Mutating a Nanobody Against a DUF2344 Domain-Containing Protein

The target was a DUF2344 domain-containing protein from unclassified Planctomycetaceae: MNPRPDQHCRIRIRFAKNESLRFLGHRDLIRSMERIFRRAGLKLVMSEGFHPRPRMRFSEPLSFGQVGLNEVMDLVVIAIDDPAQLKERLNQKSLCGLEFKHIEILKDGDEKLKARSFCYEVVIPSDLRDRVAVKIDRFLAEKNYFVERARREQTIDIRPLVLNLRLEGCQLQMQLQATQDAGVRPKDILELLDLSIESRRGSVLTRTAVQL

The starting binder was a nanobody, numbered sequentially along its chain: EVQLVESGGGLVQPGGSLRLSCAASGFTIDDSVMAWFRQAPGKEREGVSGILPGDGDTYYADSVKGRFTISSDNAKNTVYLQMNSLRPEDTAVYYCARGLEYYIDGLKEEDFDYWGKGTLVTVSS

Co-folded model of the target and the binder:
């Protein structure tokens, strides 16, 4: 059954911001998305008020220089027929390094996009593998692990916020809980593992999932 | 790593002025909707003012329009609320908040994802 032409439709879009776009800022990404949506023939629902804007909501932006393989946004449009055909049209109108992976039509009453956790990966040099494995085991054995946030003069227990931390071959994998205030960052994990950008030889931190 | 730190609250007499600041870290404020909310004793938290620092768009609740001005200094990653002509009804804890929408349609608490701890403003004679 097709929705009526004047009915608002909330869609959830999964996309990748690949290596070639990892330095594209979030505001430029939003503007690029809007242009792509219009070129693909979407009828965008606009906000009310002084400066109408497309009703878009993104999960937490990637940090500058990070790759995201399964990012998420919500968009309000007027009627779509087939999510798979829309995905194909979006990819035909997209730019290099921006890939639309999945489109879901949301039901009335579905909750607003809100991340519960983030998954990250980074490749480490093979000569650090054994040392990192030991540090991971030590961290996971602890009940608490406090880090300082200098600007807030606050200590945070990040141990319960690290939902998964493992090394598979030379690939470090982490799952970090999303929080509404100060929480755990990938940088906190890299620091406790003594993995500076120099020691990991510039390998790129990749966000592999935003879990809702 | 998202941190919002409010300051500038205090005691002020009716008709007075106060300027609140919200220093943000862990993100760039011009990527987000930023807002001030307030909660008076025994009441639900309500939206006061909002801004899209990247574009300069602002929103004001009817109760504060003409008296309060929201602004940002993007270089300092800070949002401000200038409160003039204060009334006893403005007494509340004021919270800075960050949302992930790319528009302002009003200020509903559920549309904001990150919150500061608040700063107390007391307006009394």

All structures and effects on binding described here were calculated, and only experiments could confirm them.

The first trial changed E to W at position 110, in the binder's CDR3, and predicted affinity decreased. E110 had only grazed target K112, whereas the tryptophan lay against target K114 and hydrogen-bonded to it through the backbone. Losses elsewhere may have outweighed this gain, including the backbone bond between binder Y102 and target M56.

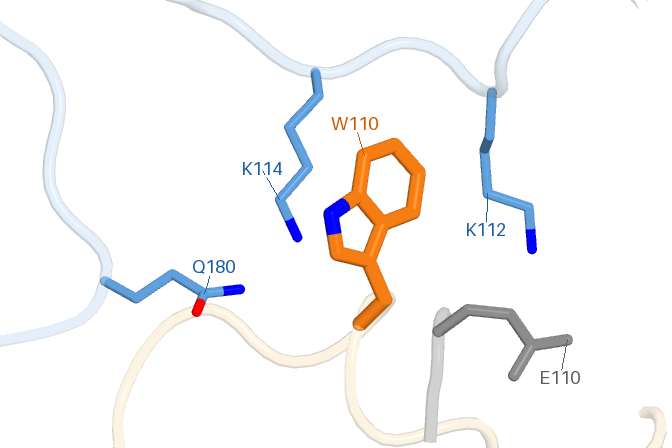
E to W at position 110 near target K112, K114 and Q180, with the old side chain gray, the new one orange and target residues blue. Dashes in these pictures mark polar contacts in a single prediction; a bond that most other predictions lack is treated as absent in the text.

Mutating D to S at position 57, in CDR2, decreased predicted affinity sharply. The aspartate had rested against target H51 and formed a salt bridge with target R53. The variant could not be placed reliably, suggesting that a small neutral hydroxyl was a poor substitute for the carboxylate.

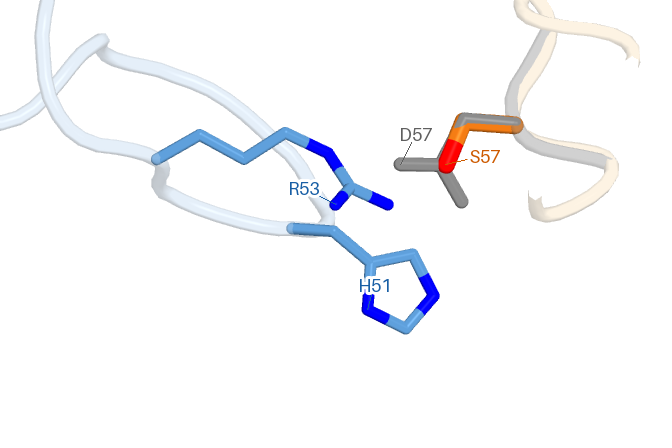
D to S at position 57, overlaid on the earlier pose, with target H51 and R53.

With E to D at position 101, in CDR3, predicted affinity was essentially unchanged. The shorter acid kept the salt bridge to target R57 but lost the one to target K112, while binder D111 replaced D113 as another partner of R57. Neighboring acids apparently could stand in for one another. The starting design remained the running best.

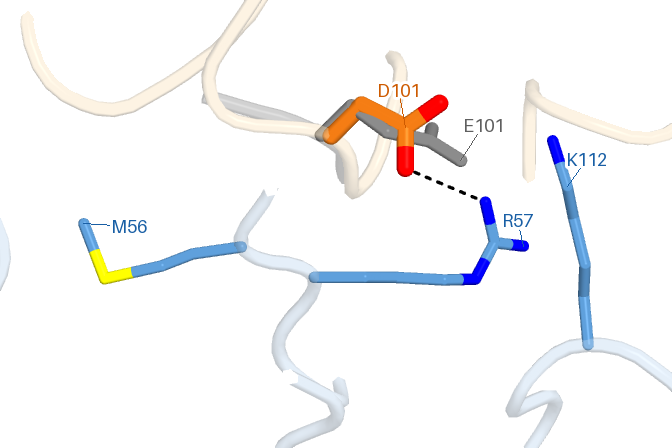
E to D at position 101, with target M56, R57 and K112.

Changing D to N at position 113, also in CDR3, left predicted affinity about level and was not kept. The residue exchanged a salt bridge with target R57 and a backbone bond to target Q180 for a hydrogen bond to target E60. Binder E110 gained a salt bridge to target K112, which may have compensated.

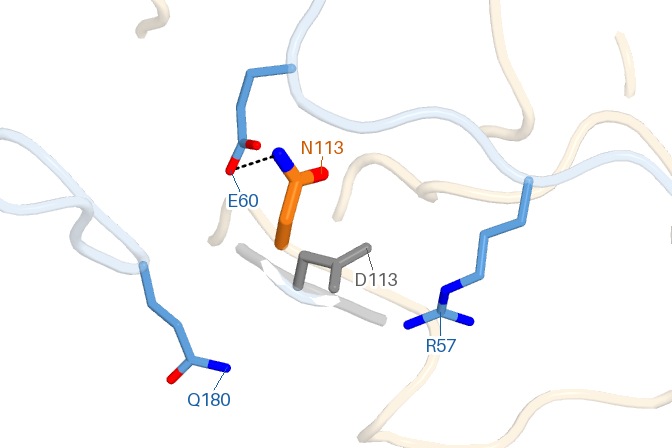
D to N at position 113, with target R57, E60 and Q180.

The mutation Y to K at position 103, in CDR3, caused a large decrease in predicted affinity. The tyrosine had lain against target S47 and R55, and no dependable complex was modelled without it. Lysine probably failed by both removing the ring and bringing positive charge toward an arginine.

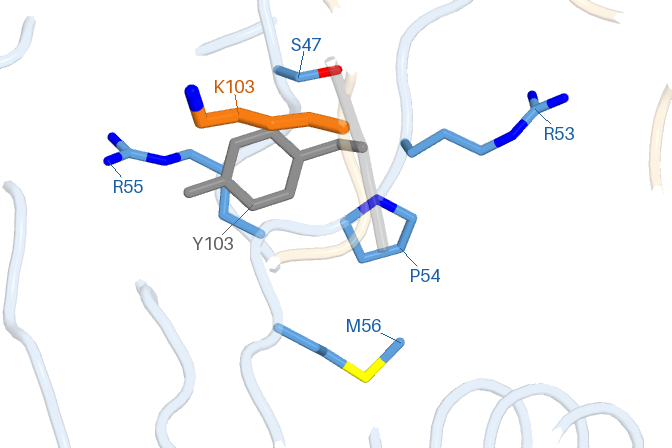
Y to K at position 103, with target S47, R55 and nearby residues.

The next trial combined D to Y at position 105 with Y to M at position 114, both in CDR3, and predicted affinity decreased steeply. D105 had touched target S47, hydrogen-bonded to the backbone of E48 and paired with R55. Y114 had contacted target E60 and Q180. The variant's placement was uncertain, and neither mutation could be blamed alone.

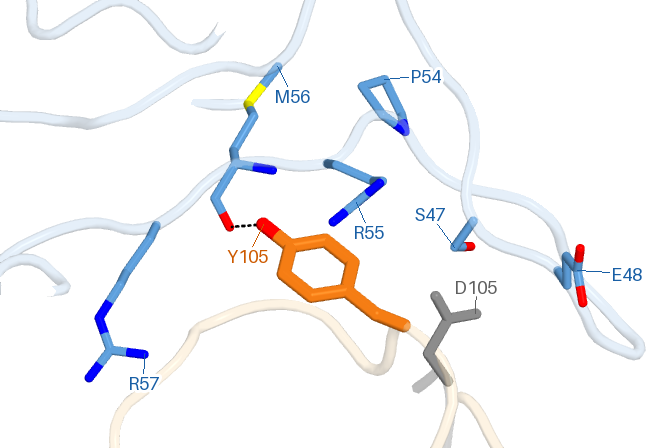
D to Y at position 105, with target S47, E48, R55 and their neighbors.

Pairing L to K at position 52, in CDR2, with Y to L at position 102, in CDR3, decreased predicted affinity greatly. L52 had leaned on target R53, and Y102 on target I30. No reliable pose emerged. Repulsion between the lysine and R53 was plausible, but could not be separated from the loss of the ring.

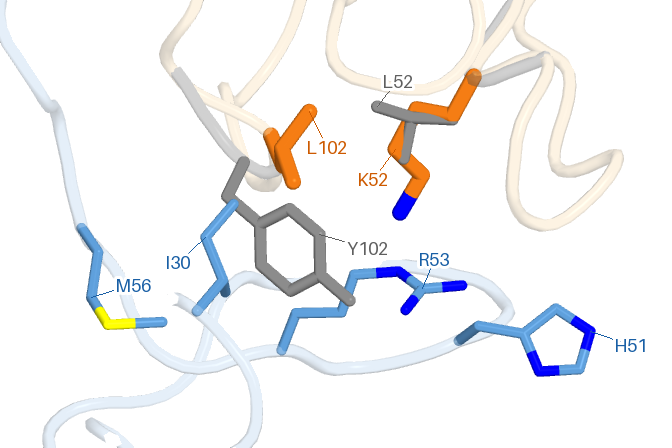
Y to L at position 102 and L to K at position 52, overlaid on the earlier pose, with target I30, H51, R53 and M56.

Made alone, D to A at position 105 produced a large decrease in predicted affinity. Alanine could offer neither the hydrogen bond to target E48 nor the salt bridge to target R55, and the binding arrangement became uncertain. Since alanine adds no bulk, the likely cause was the missing carboxylate.

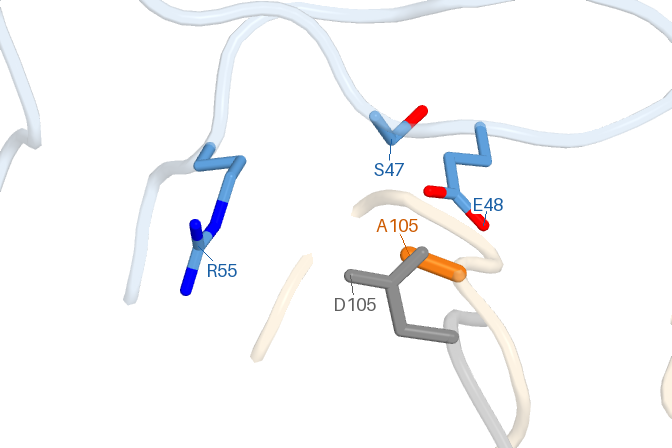
D to A at position 105, with target S47, E48 and R55.

Predicted affinity also decreased heavily with D to T at position 105. The binder again lacked a credible placement, so a small polar group apparently could not replace the aspartate beside target E48 and R55. The starting design was still the running best.

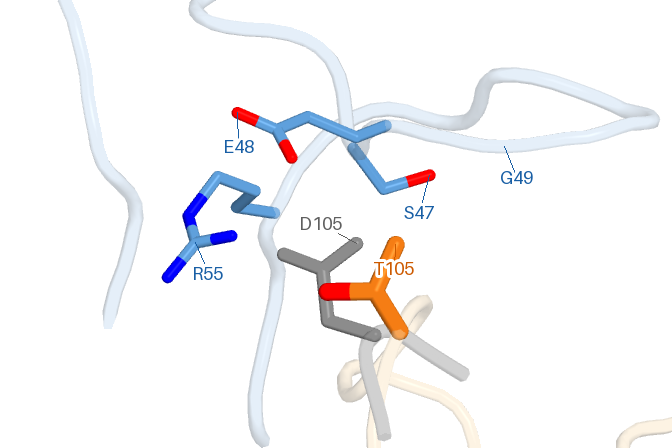
D to T at position 105, overlaid on the earlier pose, with target S47, E48, G49 and R55.

Introducing Y to N at position 102 together with Y to D at position 114 increased predicted affinity. N102 gave up contact with target I30 but kept the backbone pairing with M56, and its amide added hydrogen bonds to the target backbone at P54 and M56. D114 sat close to the like charge of target E60, although binder R98 gained a salt bridge to that glutamate. The amide's bonds offered a plausible explanation, but its effect was not isolated. Both mutations entered the running best.

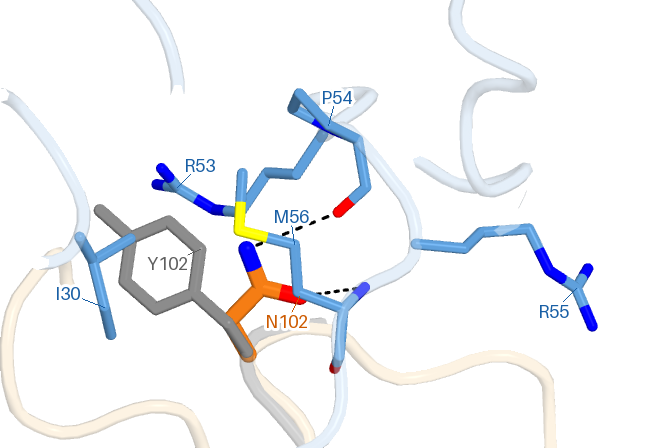
Y to N at position 102, with target I30, P54, M56 and nearby residues.

When L to V at position 52 accompanied N to K at position 102, predicted affinity decreased drastically. L52 had by then only brushed target R53, whereas N102 was closely bonded to the target backbone. The complex could not be modelled with confidence. Lysine seemed the likelier cause, though the mutations were not tried separately.

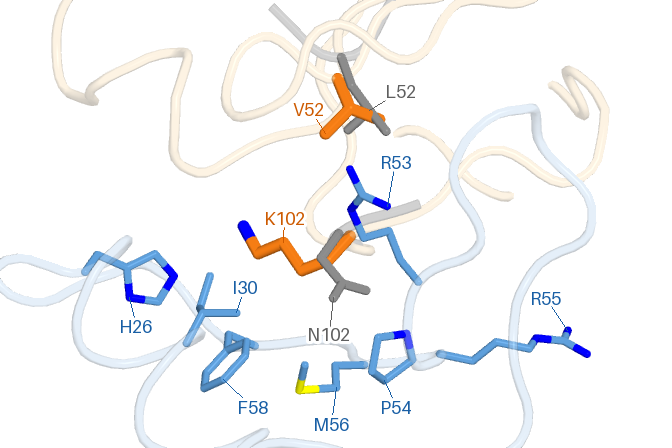
N to K at position 102 and L to V at position 52, with target R53, P54, M56 and surrounding residues.

The mutation E to N at position 101 increased predicted affinity and was carried forward. A hydrogen bond to target R57 replaced the salt bridge, while binder D113 took over from D111 in pairing with target K112. R57 evidently did not require an acid here, although the contacts did not clearly explain the gain.

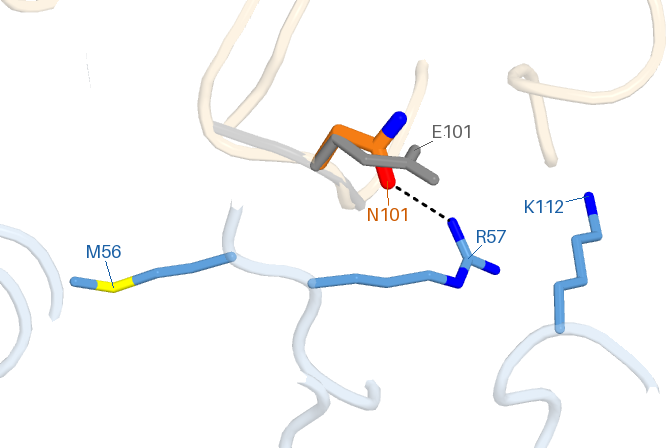
E to N at position 101, with target M56, R57 and K112.

Combining N to L at position 102 with D to W at position 105 led to a large decrease in predicted affinity. Leucine had no amide for the target backbone at P54 and M56, and tryptophan no charge for target R55. Either loss might have accounted for the absence of a trustworthy pose.

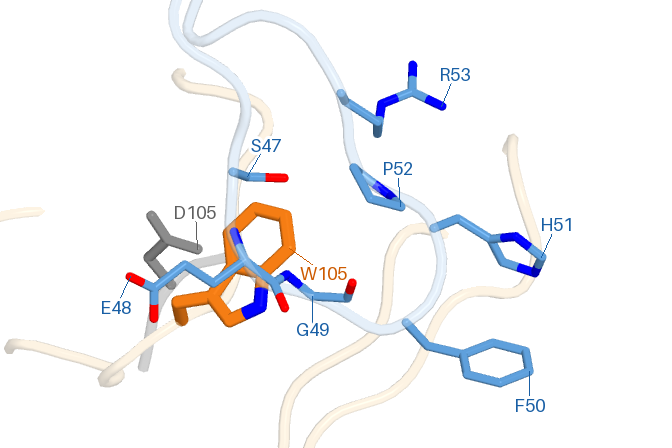
D to W at position 105, overlaid on the earlier pose, with target residues S47 through R53.

Predicted affinity increased with D to S at position 113, which joined the running best. The serine rested against target E60, abandoning salt bridges to target R57 and K112, and the pose shifted. Binder V5 reached target R151, D31 met target R27, and D57 hydrogen-bonded to target H51, while D105 lost its bridge to target R55. Because asparagine here had made little difference in the starting design, the gain may have come from repositioning more than from removing charge.

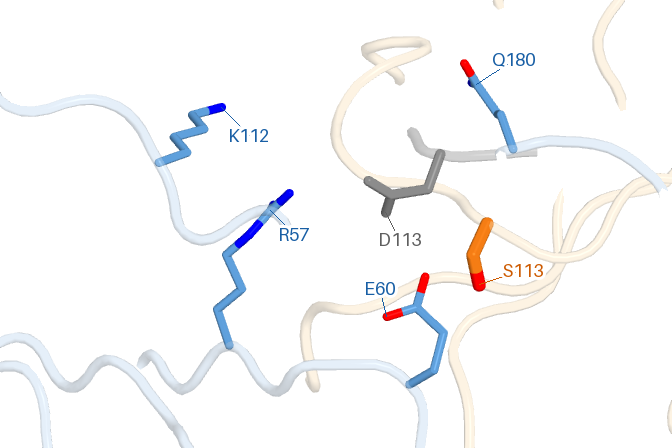
D to S at position 113, with target R57, E60, K112 and Q180.

Making L to E at position 52 alongside D to G at position 114 increased predicted affinity, and both were retained. E52 kept the contact with target R53 and added a salt bridge, as binder D55 lost its own. G114 removed an acid from the vicinity of target E60 and paired backbone to backbone with target Q180. Either mutation, or both, could have supplied the benefit.

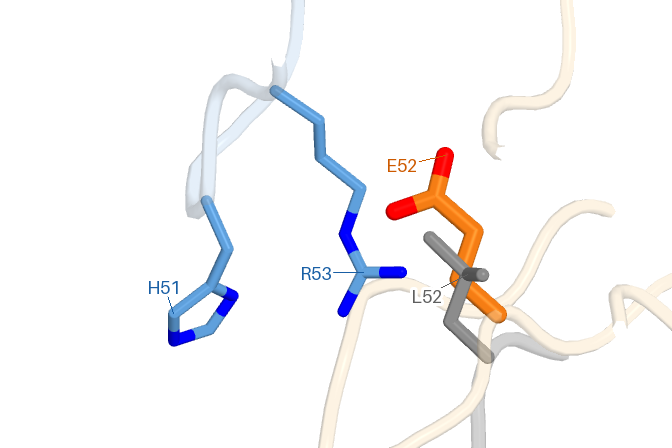
L to E at position 52, with target H51 and R53.

Reverting N to E at position 101 and N to Y at position 102 decreased predicted affinity substantially. E101 recovered salt bridges to target R57 and K112, and Y102 again touched target I30, but the amide's bonds to the backbone of target P54 and M56 disappeared. Binder V5 and D30 also lost contact with target R151 and R27, respectively. The result supported the two asparagines as a pair, and the running best stood.

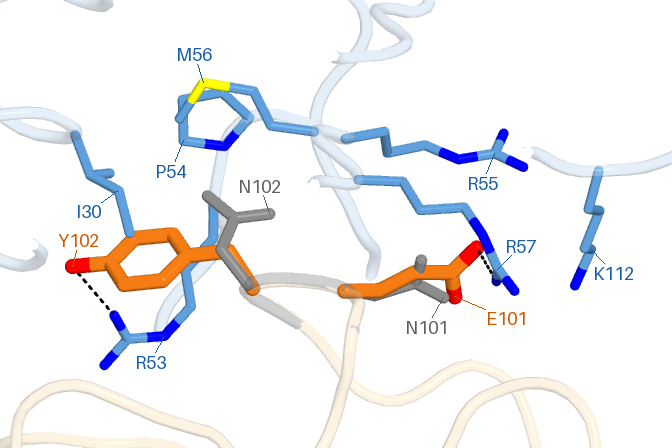
N to Y at position 102 and N to E at position 101, with target I30, P54, M56, R57 and K112 among those drawn.

The best design overall carried E52, N101, N102, S113 and G114. Its interface was modelled with confidence, and its predicted affinity was far above that of the start.

Its sequence was: EVQLVESGGGLVQPGGSLRLSCAASGFTIDDSVMAWFRQAPGKEREGVSGIEPGDGDTYYADSVKGRFTISSDNAKNTVYLQMNSLRPEDTAVYYCARGLNNYIDGLKEEDFSGWGKGTLVTVSS

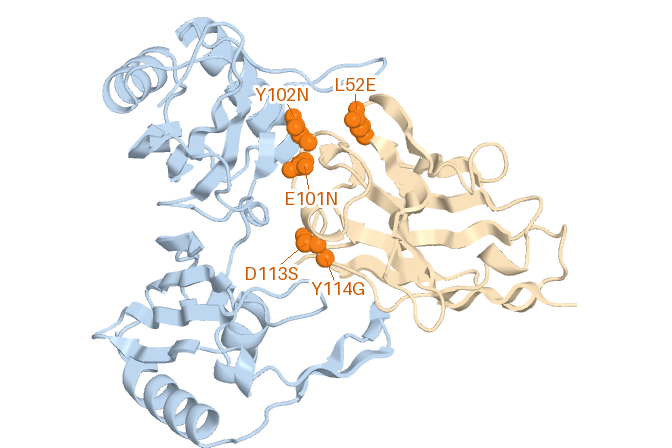
The final complex, with the target pale blue, the binder pale orange and side chains that differ from the start as orange spheres.

The predictions favored a binder whose CDR3 paired with the target backbone, through L100 at target F58 and N102 at target M56, with neutral amides at positions 101 and 102 and the ring of Y103 against target S47 and R55. They favored aspartate at binder position 57 beside target H51, and also at 105, although its salt bridge was absent from the final model. Acids at binder positions 30, 52, 110 and 111 complemented target R27, R53, K112 and R57, while small neutral residues at 113 and 114 suited the region of target E60 and Q180. The mutations to avoid were replacements of D57, Y103 or D105, tryptophan at 110, and lysine at 52, 102 or 103, though the evidence at 52 and 102 came only from paired mutations.